# Substitutions in a nanobody against a clostridial ParB/Sulfiredoxin domain protein

The starting design was a 126-residue nanobody, modelled with all three CDR loops against a ParB/Sulfiredoxin domain-containing protein from Clostridia. All structures and binding outcomes here were computed, and none was measured.

Target: MELSGLKLSDIHPSQFYISLEKLRQVEKWFRPDDLSHFEPVPVKRLNGRIIFTDGHTRAFAAYRKGLAKIPLVWDEDELDWEAYQLCADACSSRGIHTISDLQDRVVDADVYQHLWNDWCDTLHEILALRRSRPSLYSDYNNNGDES

Starting nanobody: DVQLVESGGGLVQAGGSLRVSCAASGRFFGYNVMGWFRQAPGKEREFVAAIRRGRKTEYYADSVKGRFTISRDSAKNTVYLQMNSLKPEDTAVYYCAAGNADNPGEIFSAEGYDYWGQGTQVTVSS

Structure prediction before any mutation:
Amino acid sequence: MELSGLKLSDIHPSQFYISLEKLRQVEKWFRPDDLSHFEPVPVKRLNGRIIFTDGHTRAFAAYRKGLAKIPLVWDEDELDWEAYQLCADACSSRGIHTISDLQDRVVDADVYQHLWNDWCDTLHEILALRRSRPSLYSDYNNNGDES
Amino acid sequence: DVQLVESGGGLVQAGGSLRVSCAASGRFFGYNVMGWFRQAPGKEREFVAAIRRGRKTEYYADSVKGRFTISRDSAKNTVYLQMNSLKPEDTAVYYCAAGNADNPGEIFSAEGYDYWGQGTQVTVSS
Repeated sequence: MELSGLKLSDIHPSQFYISLEKLRQVEKWFRPDDLSHFEPVPVKRLNGRIIFTDGHTRAFAAYRKGLAKIPLVWDEDELDWEAYQLCADACSSRGIHTISDLQDRVVDADVYQHLWNDWCDTLHEILALRRSRPSLYSDYNNNGDES
Repeated sequence: DVQLVESGGGLVQAGGSLRVSCAASGRFFGYNVMGWFRQAPGKEREFVAAIRRGRKTEYYADSVKGRFTISRDSAKNTVYLQMNSLKPEDTAVYYCAAGNADNPGEIFSAEGYDYWGQGTQVTVSS
């Protein structure tokens, strides 16, 4: 699928805060009428949705200036896609489906660091624990070994 | 929390090559760039090269373009800087860094990086 047809409203967030400090830095250089210096924002198709994998602040800045489209690129890295899916689902559960839904979630840098970083650390820890523990109920043999 | 450990520094003759490595450890995701800065005696720390997670886009200071290559091994969570055609002016302590950069200015600025290694010395003799 060609990226040139995607609008900001077609792309699902994978984080639920915008750092005010980072946004102010983007706004110092961002020019909505000249995107030649705008680094493309990476996106990935996961479970029937196209999500941002990075670049939420730049995408939000563009949204605030009234742009419907921005330069995009497909994410080609081997990232923790389960973690990204969980982050996107967490956005959905909070009513966040597009970049415009982050308007009320622009927060101070300290709040962003603690709330977003803490949440990410917790998710990472939970995933690490789940991945390191065999299922207790995977088959009949588990019952025989424990008894 | 992220810890960055550099290795591979040393003494090399001008025109030679050297590869430095940066291994990230700890439980971590949520940074979008890793890179290298260097600091020569009496000078400010300066940007050398960086690589994006995701797109693997590479960025280079003009002074190293065509001579240095940055690369990333995602399985080892390690970034490499291959330095070829070394010059005496490349002599510096090389620092690995990781952070979240939302624009080109942050990628090239130390202020865009939240995690730093201890540095590894590279000395290029004439």

Numbering is sequential along each chain, not an antibody scheme. In CDR1, R27 and F29 rested against target H124 and C120, and N32 hydrogen-bonded to target D54. CDR2 faced an acidic surface including target E39, E76 and D77, which framework R72 and S74 also reached. In CDR3, D102 and N103 lay against target R58 and W29. Each mutant was compared with the template, meaning the best design so far.

## D102→N

Replacing CDR3's D102 with asparagine was predicted to weaken binding. The aspartate had sat against target R58, close to the like-charged target D54. The neutral amide left no reliable pose, suggesting that attraction to the arginine outweighed that repulsion.

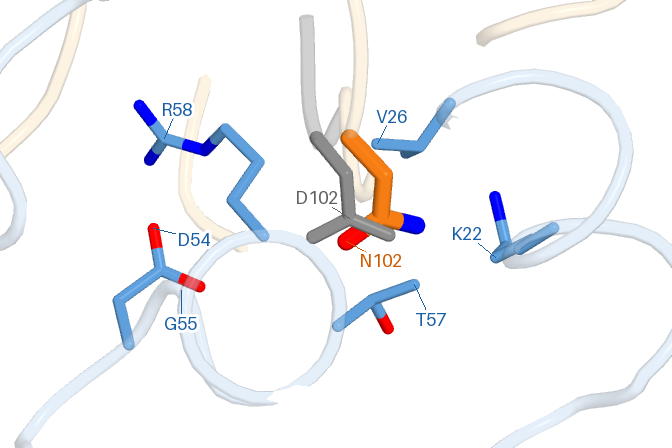
D102→N, with the old side chain gray, the new one orange, and target residues including D54 and R58 blue. The close-ups each come from a single predicted structure, whose polar contacts are dashed; some don't hold up in repeat predictions, and the text doesn't count them.

## R53→N

The CDR2 mutant R53→N badly underperformed in silico. Arginine had leaned on target L79, and without it the nanobody could not be placed confidently. Its length and positive charge probably both suited this acidic loop.

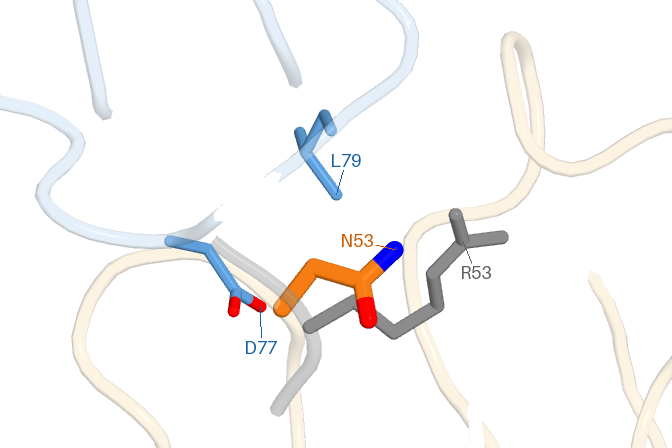
R53→N beside target D77 and L79.

## D102→E

Lengthening D102 to glutamate left predicted binding about unchanged, so it was not kept. Glutamate reached target V26 and T57 and formed a salt bridge with R58, but stayed near target D54. The added contacts brought no clear benefit.

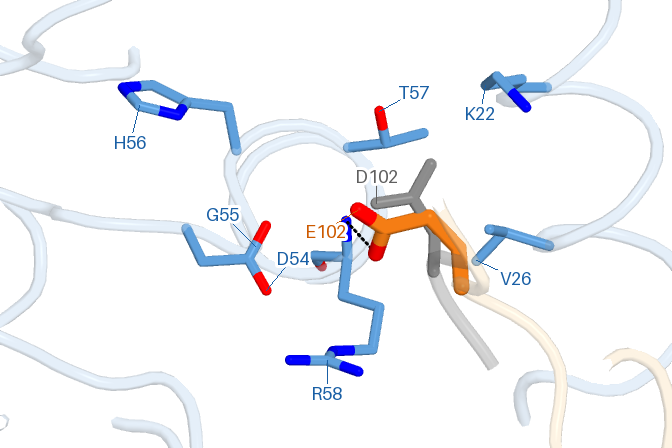
D102→E among target V26, D54, T57 and R58.

## Y59→K

Y59→K in CDR2 made a far poorer predicted binder. Tyrosine had hydrogen-bonded to target E39. Although lysine offered a complementary charge, no dependable pose emerged, so the ring's shape or the hydroxyl's position may have mattered more.

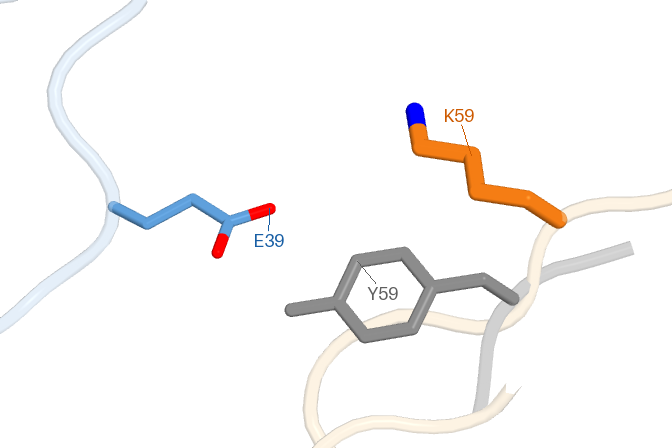
Y59→K near target E39.

## D102→S

Serine in place of D102 was expected to hurt greatly. The placement became uncertain, as with asparagine. Serine gave up both charge and reach, consistent with target R58 favoring an acidic partner.

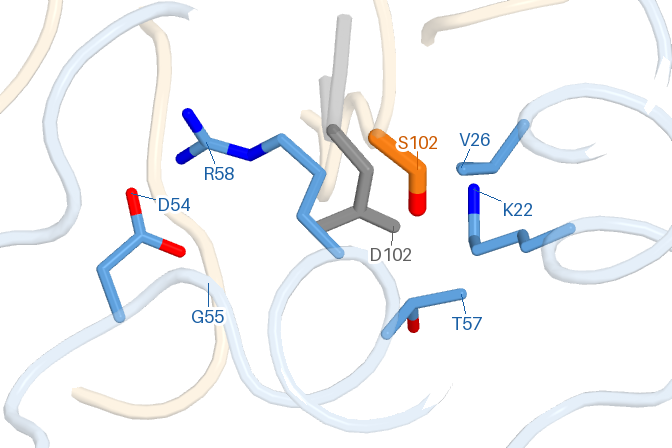
D102→S beside target D54 and R58.

## G54→R

G54→R in CDR2 underperformed in silico. Glycine's backbone had hydrogen-bonded to target E76 and D77. Arginine kept the D77 bond, paired with target E39 and touched P42 and V73, but lost the E76 bond and approached positively charged target R58. Binder R55 and S74 also lost contacts, and these costs apparently outweighed the gains.

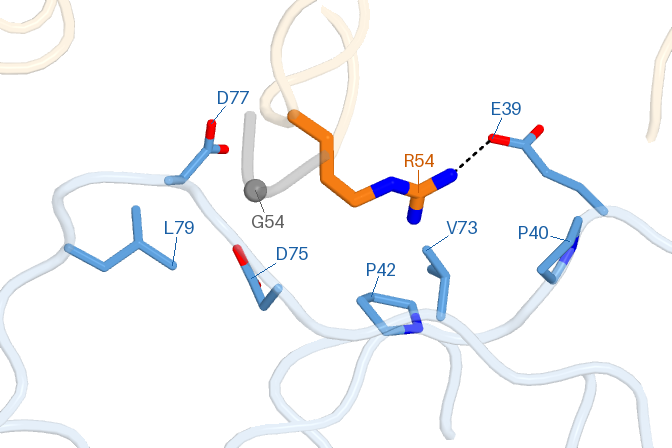
G54→R with target E39, P42, V73 and D77.

## I107→R

Arginine at CDR3's I107 was predicted to weaken binding sharply. Isoleucine had only grazed target E39, yet the mutant had no trustworthy pose. So slight a contact does not explain the loss; perhaps isoleucine supported the loop's shape.

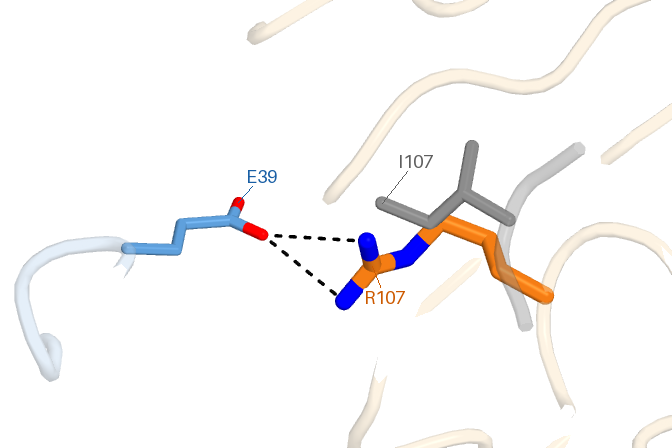
I107→R near target E39.

## G54→D

G54→D gave a poorer predicted binder. Glycine's backbone hydrogen bonds disappeared, and the new carboxylate sat near target E39, where repulsion was likely. Gains elsewhere, including a salt bridge from binder R53 to target D75, did not compensate.

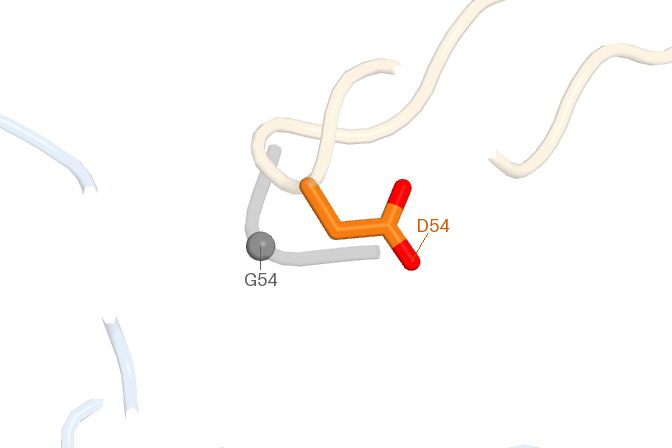
G54→D, with the old binder overlaid on the new pose.

## E106→L

Changing CDR3's E106 to leucine was expected to hurt. Glutamate had no steady partner, whereas leucine touched target K22 and Q25, and binder R27 gained contacts too. These additions do not explain the decline, though lysine and glutamine offer leucine rather polar company.

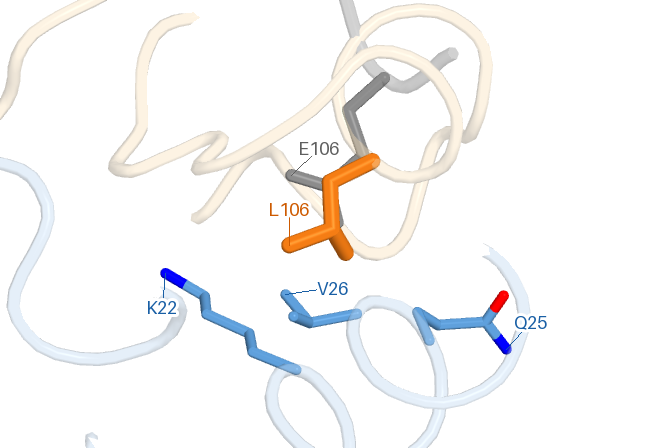
E106→L beside target K22, Q25 and V26.

## G54→V

G54→V outperformed the starting design in silico and became the template. The pose shifted, trading glycine's backbone hydrogen bonds for valine packing against target P42, V73 and D75. Neighboring binder R53 gained salt bridges to target D75 and D77. A compact, nonpolar side chain plausibly suited the proline and valine patch better than either charged residue had.

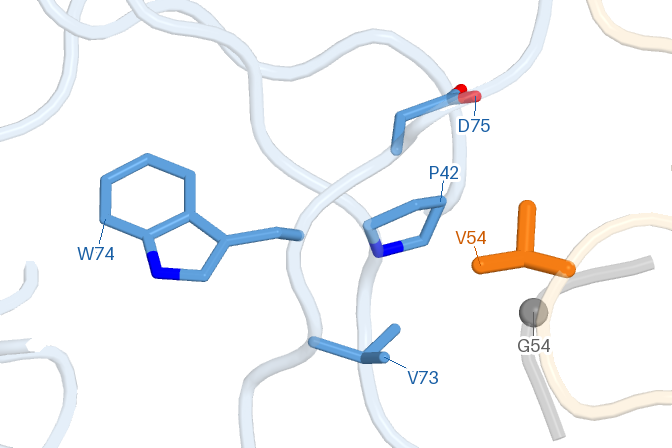
G54→V near target P42, V73 and D75, with the old binder overlaid on the new pose.

## R53→K

R53→K was predicted to weaken binding severely. In the new template, arginine bridged target D75 and D77 while resting on L79. Lysine kept the charge but yielded no reliable pose. Together with the asparagine result, this suggested a need for arginine's broad guanidinium group, which can engage neighboring carboxylates at once.

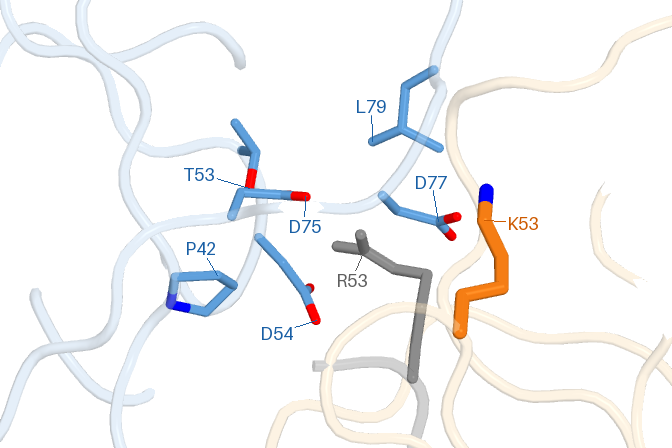
R53→K with target D75, D77 and L79.

## V54→A

Trimming V54 to alanine made little predicted difference, and valine stayed. Alanine still touched target P42 but no longer V73 or D75, while binder D1, G26 and R27 gained hydrogen bonds. Either a methyl group sufficed here or those gains offset the lost packing.

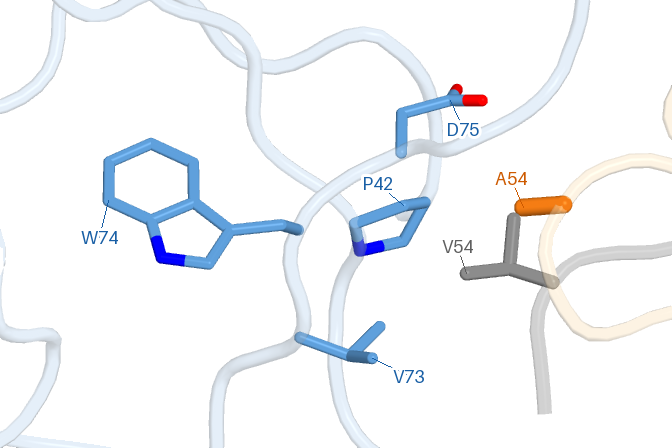
V54→A beside target P42, V73 and D75.

## F29→S

The CDR1 substitution F29→S produced a poorer predicted binder. Phenylalanine had nestled among target A83, Y84, C87, C120 and L123, of which serine reached only Y84. Uncovering this largely hydrophobic patch probably cost more than new contacts from binder D1, R27 and F28 recovered.

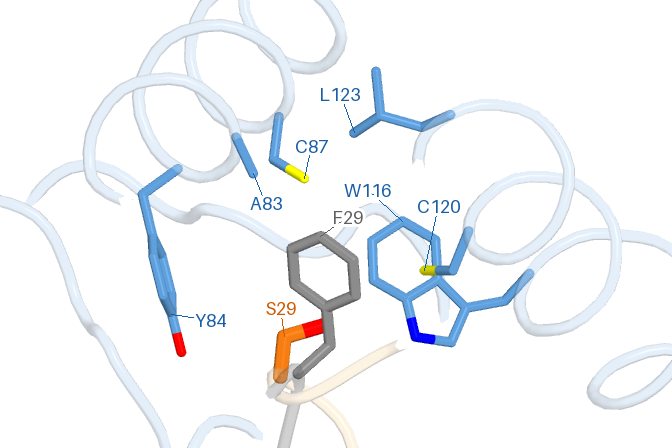
F29→S among target A83, Y84, C87, C120 and L123.

## T57→K

Lysine at the binder's T57, in CDR2, was expected neither to help nor to hurt, and was not retained. Threonine had merely brushed target E39, and lysine found no lasting partner despite that nearby acid.

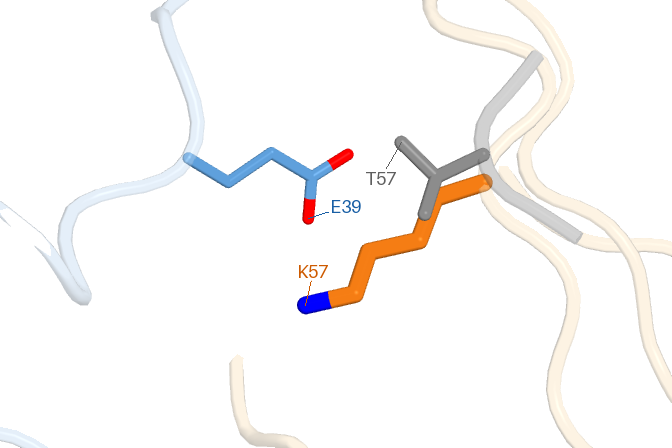
Binder T57→K near target E39.

## D102→E with V54 present

On the valine-bearing template, D102→E was predicted to strengthen binding, and it was carried forward. Aspartate by now formed a salt bridge with target R58. Glutamate preserved it and added packing against target V26 and T57, though still near D54. Binder D1 and F28 also gained contacts with target D121 and D80. The same substitution had been neutral earlier, so its value apparently depended on G54→V, perhaps through the shifted pose.

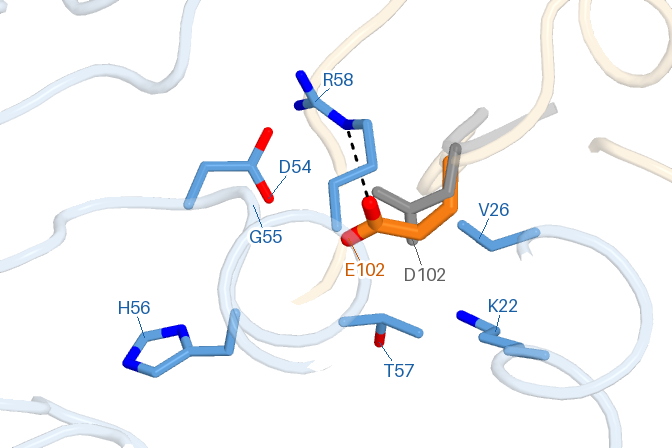
D102→E with target V26, D54, T57 and R58.

## F29→W

Enlarging F29 to tryptophan gave a better predicted binder, which became the template. Both rings contacted target A83, Y84 and C120, but tryptophan reached L123 in place of C87. Given the loss with serine, a broad aromatic surface seemed to suit this patch between helices.

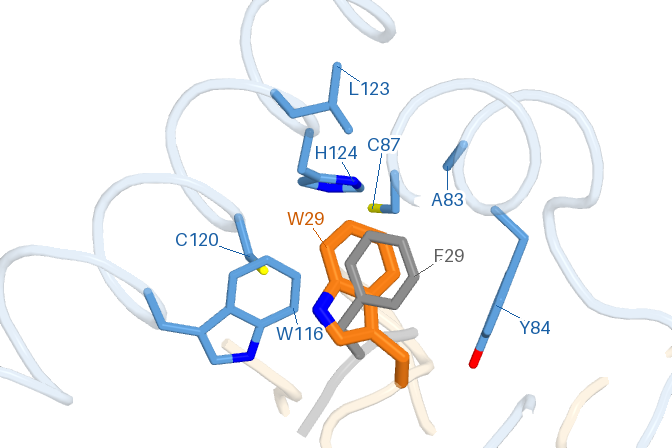
F29→W among target A83, Y84, C87, C120 and L123.

## G105→P

With G105→P in CDR3, the nanobody underperformed by a wide margin in silico. Neither residue made steady target contact, so direct interactions offer no explanation. Proline may have distorted a loop that needed glycine's flexibility; binder R52 also ended up near the like-charged target R58.

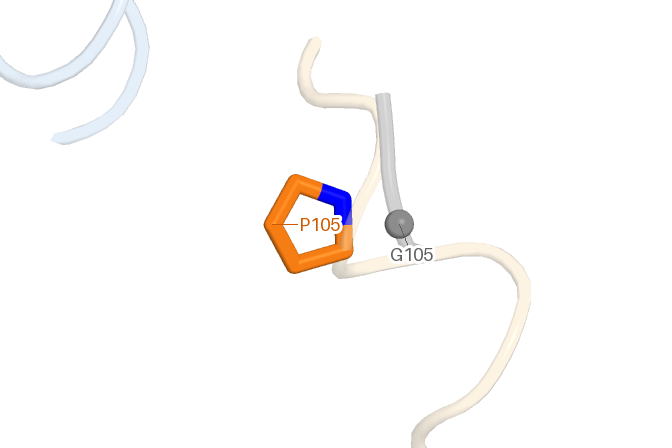
Close-up of G105→P in the binder.

## E106→D

Shortening E106 to aspartate left predicted binding essentially level, and the template stood. Neither acid engaged the target steadily. Unlike leucine, aspartate preserved the charge, which may be why it was tolerated.

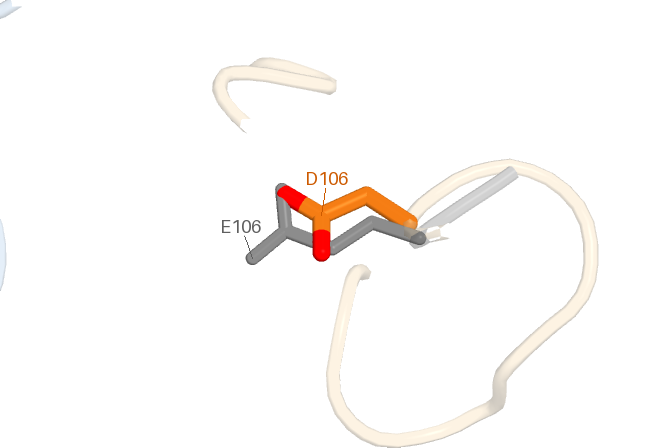
Close-up of E106→D in the binder.

## The resulting design

The best design combined G54→V, D102→E and F29→W. It was a far better predicted binder than the start, with a confidently modelled interface.

Final nanobody: DVQLVESGGGLVQAGGSLRVSCAASGRFWGYNVMGWFRQAPGKEREFVAAIRRVRKTEYYADSVKGRFTISRDSAKNTVYLQMNSLKPEDTAVYYCAAGNAENPGEIFSAEGYDYWGQGTQVTVSS

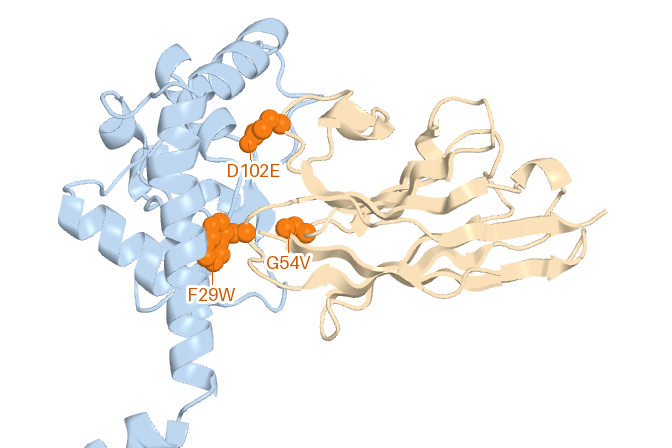
The whole final complex, with the target pale blue, the binder pale orange, and F29→W, G54→V and D102→E as orange spheres.

## What this target wants from a binder

The predictions favored a large aromatic at binder position 29, covering target A83, Y84, C120 and L123. In CDR2, they favored arginine at 53 for target D75 and D77, beside a small hydrophobic residue at 54 against target P42. Binder position 102 called for an acid facing target R58, preferably glutamate once V54 was present. Around these, binder R27 paired with target D121, R52 and R55 with target E39, and R72 with target D77, though those arginines were never varied.

The predictions argued against charge at binder position 54, neutral polar residues at 102, serine at 29, and even lysine at 53. They also disfavored Y59→K, G105→P, E106→L and I107→R. Neither a positive charge near an acid nor an extra contact guaranteed a predicted gain, and CDR3 residues with little or no target contact could still be costly to change.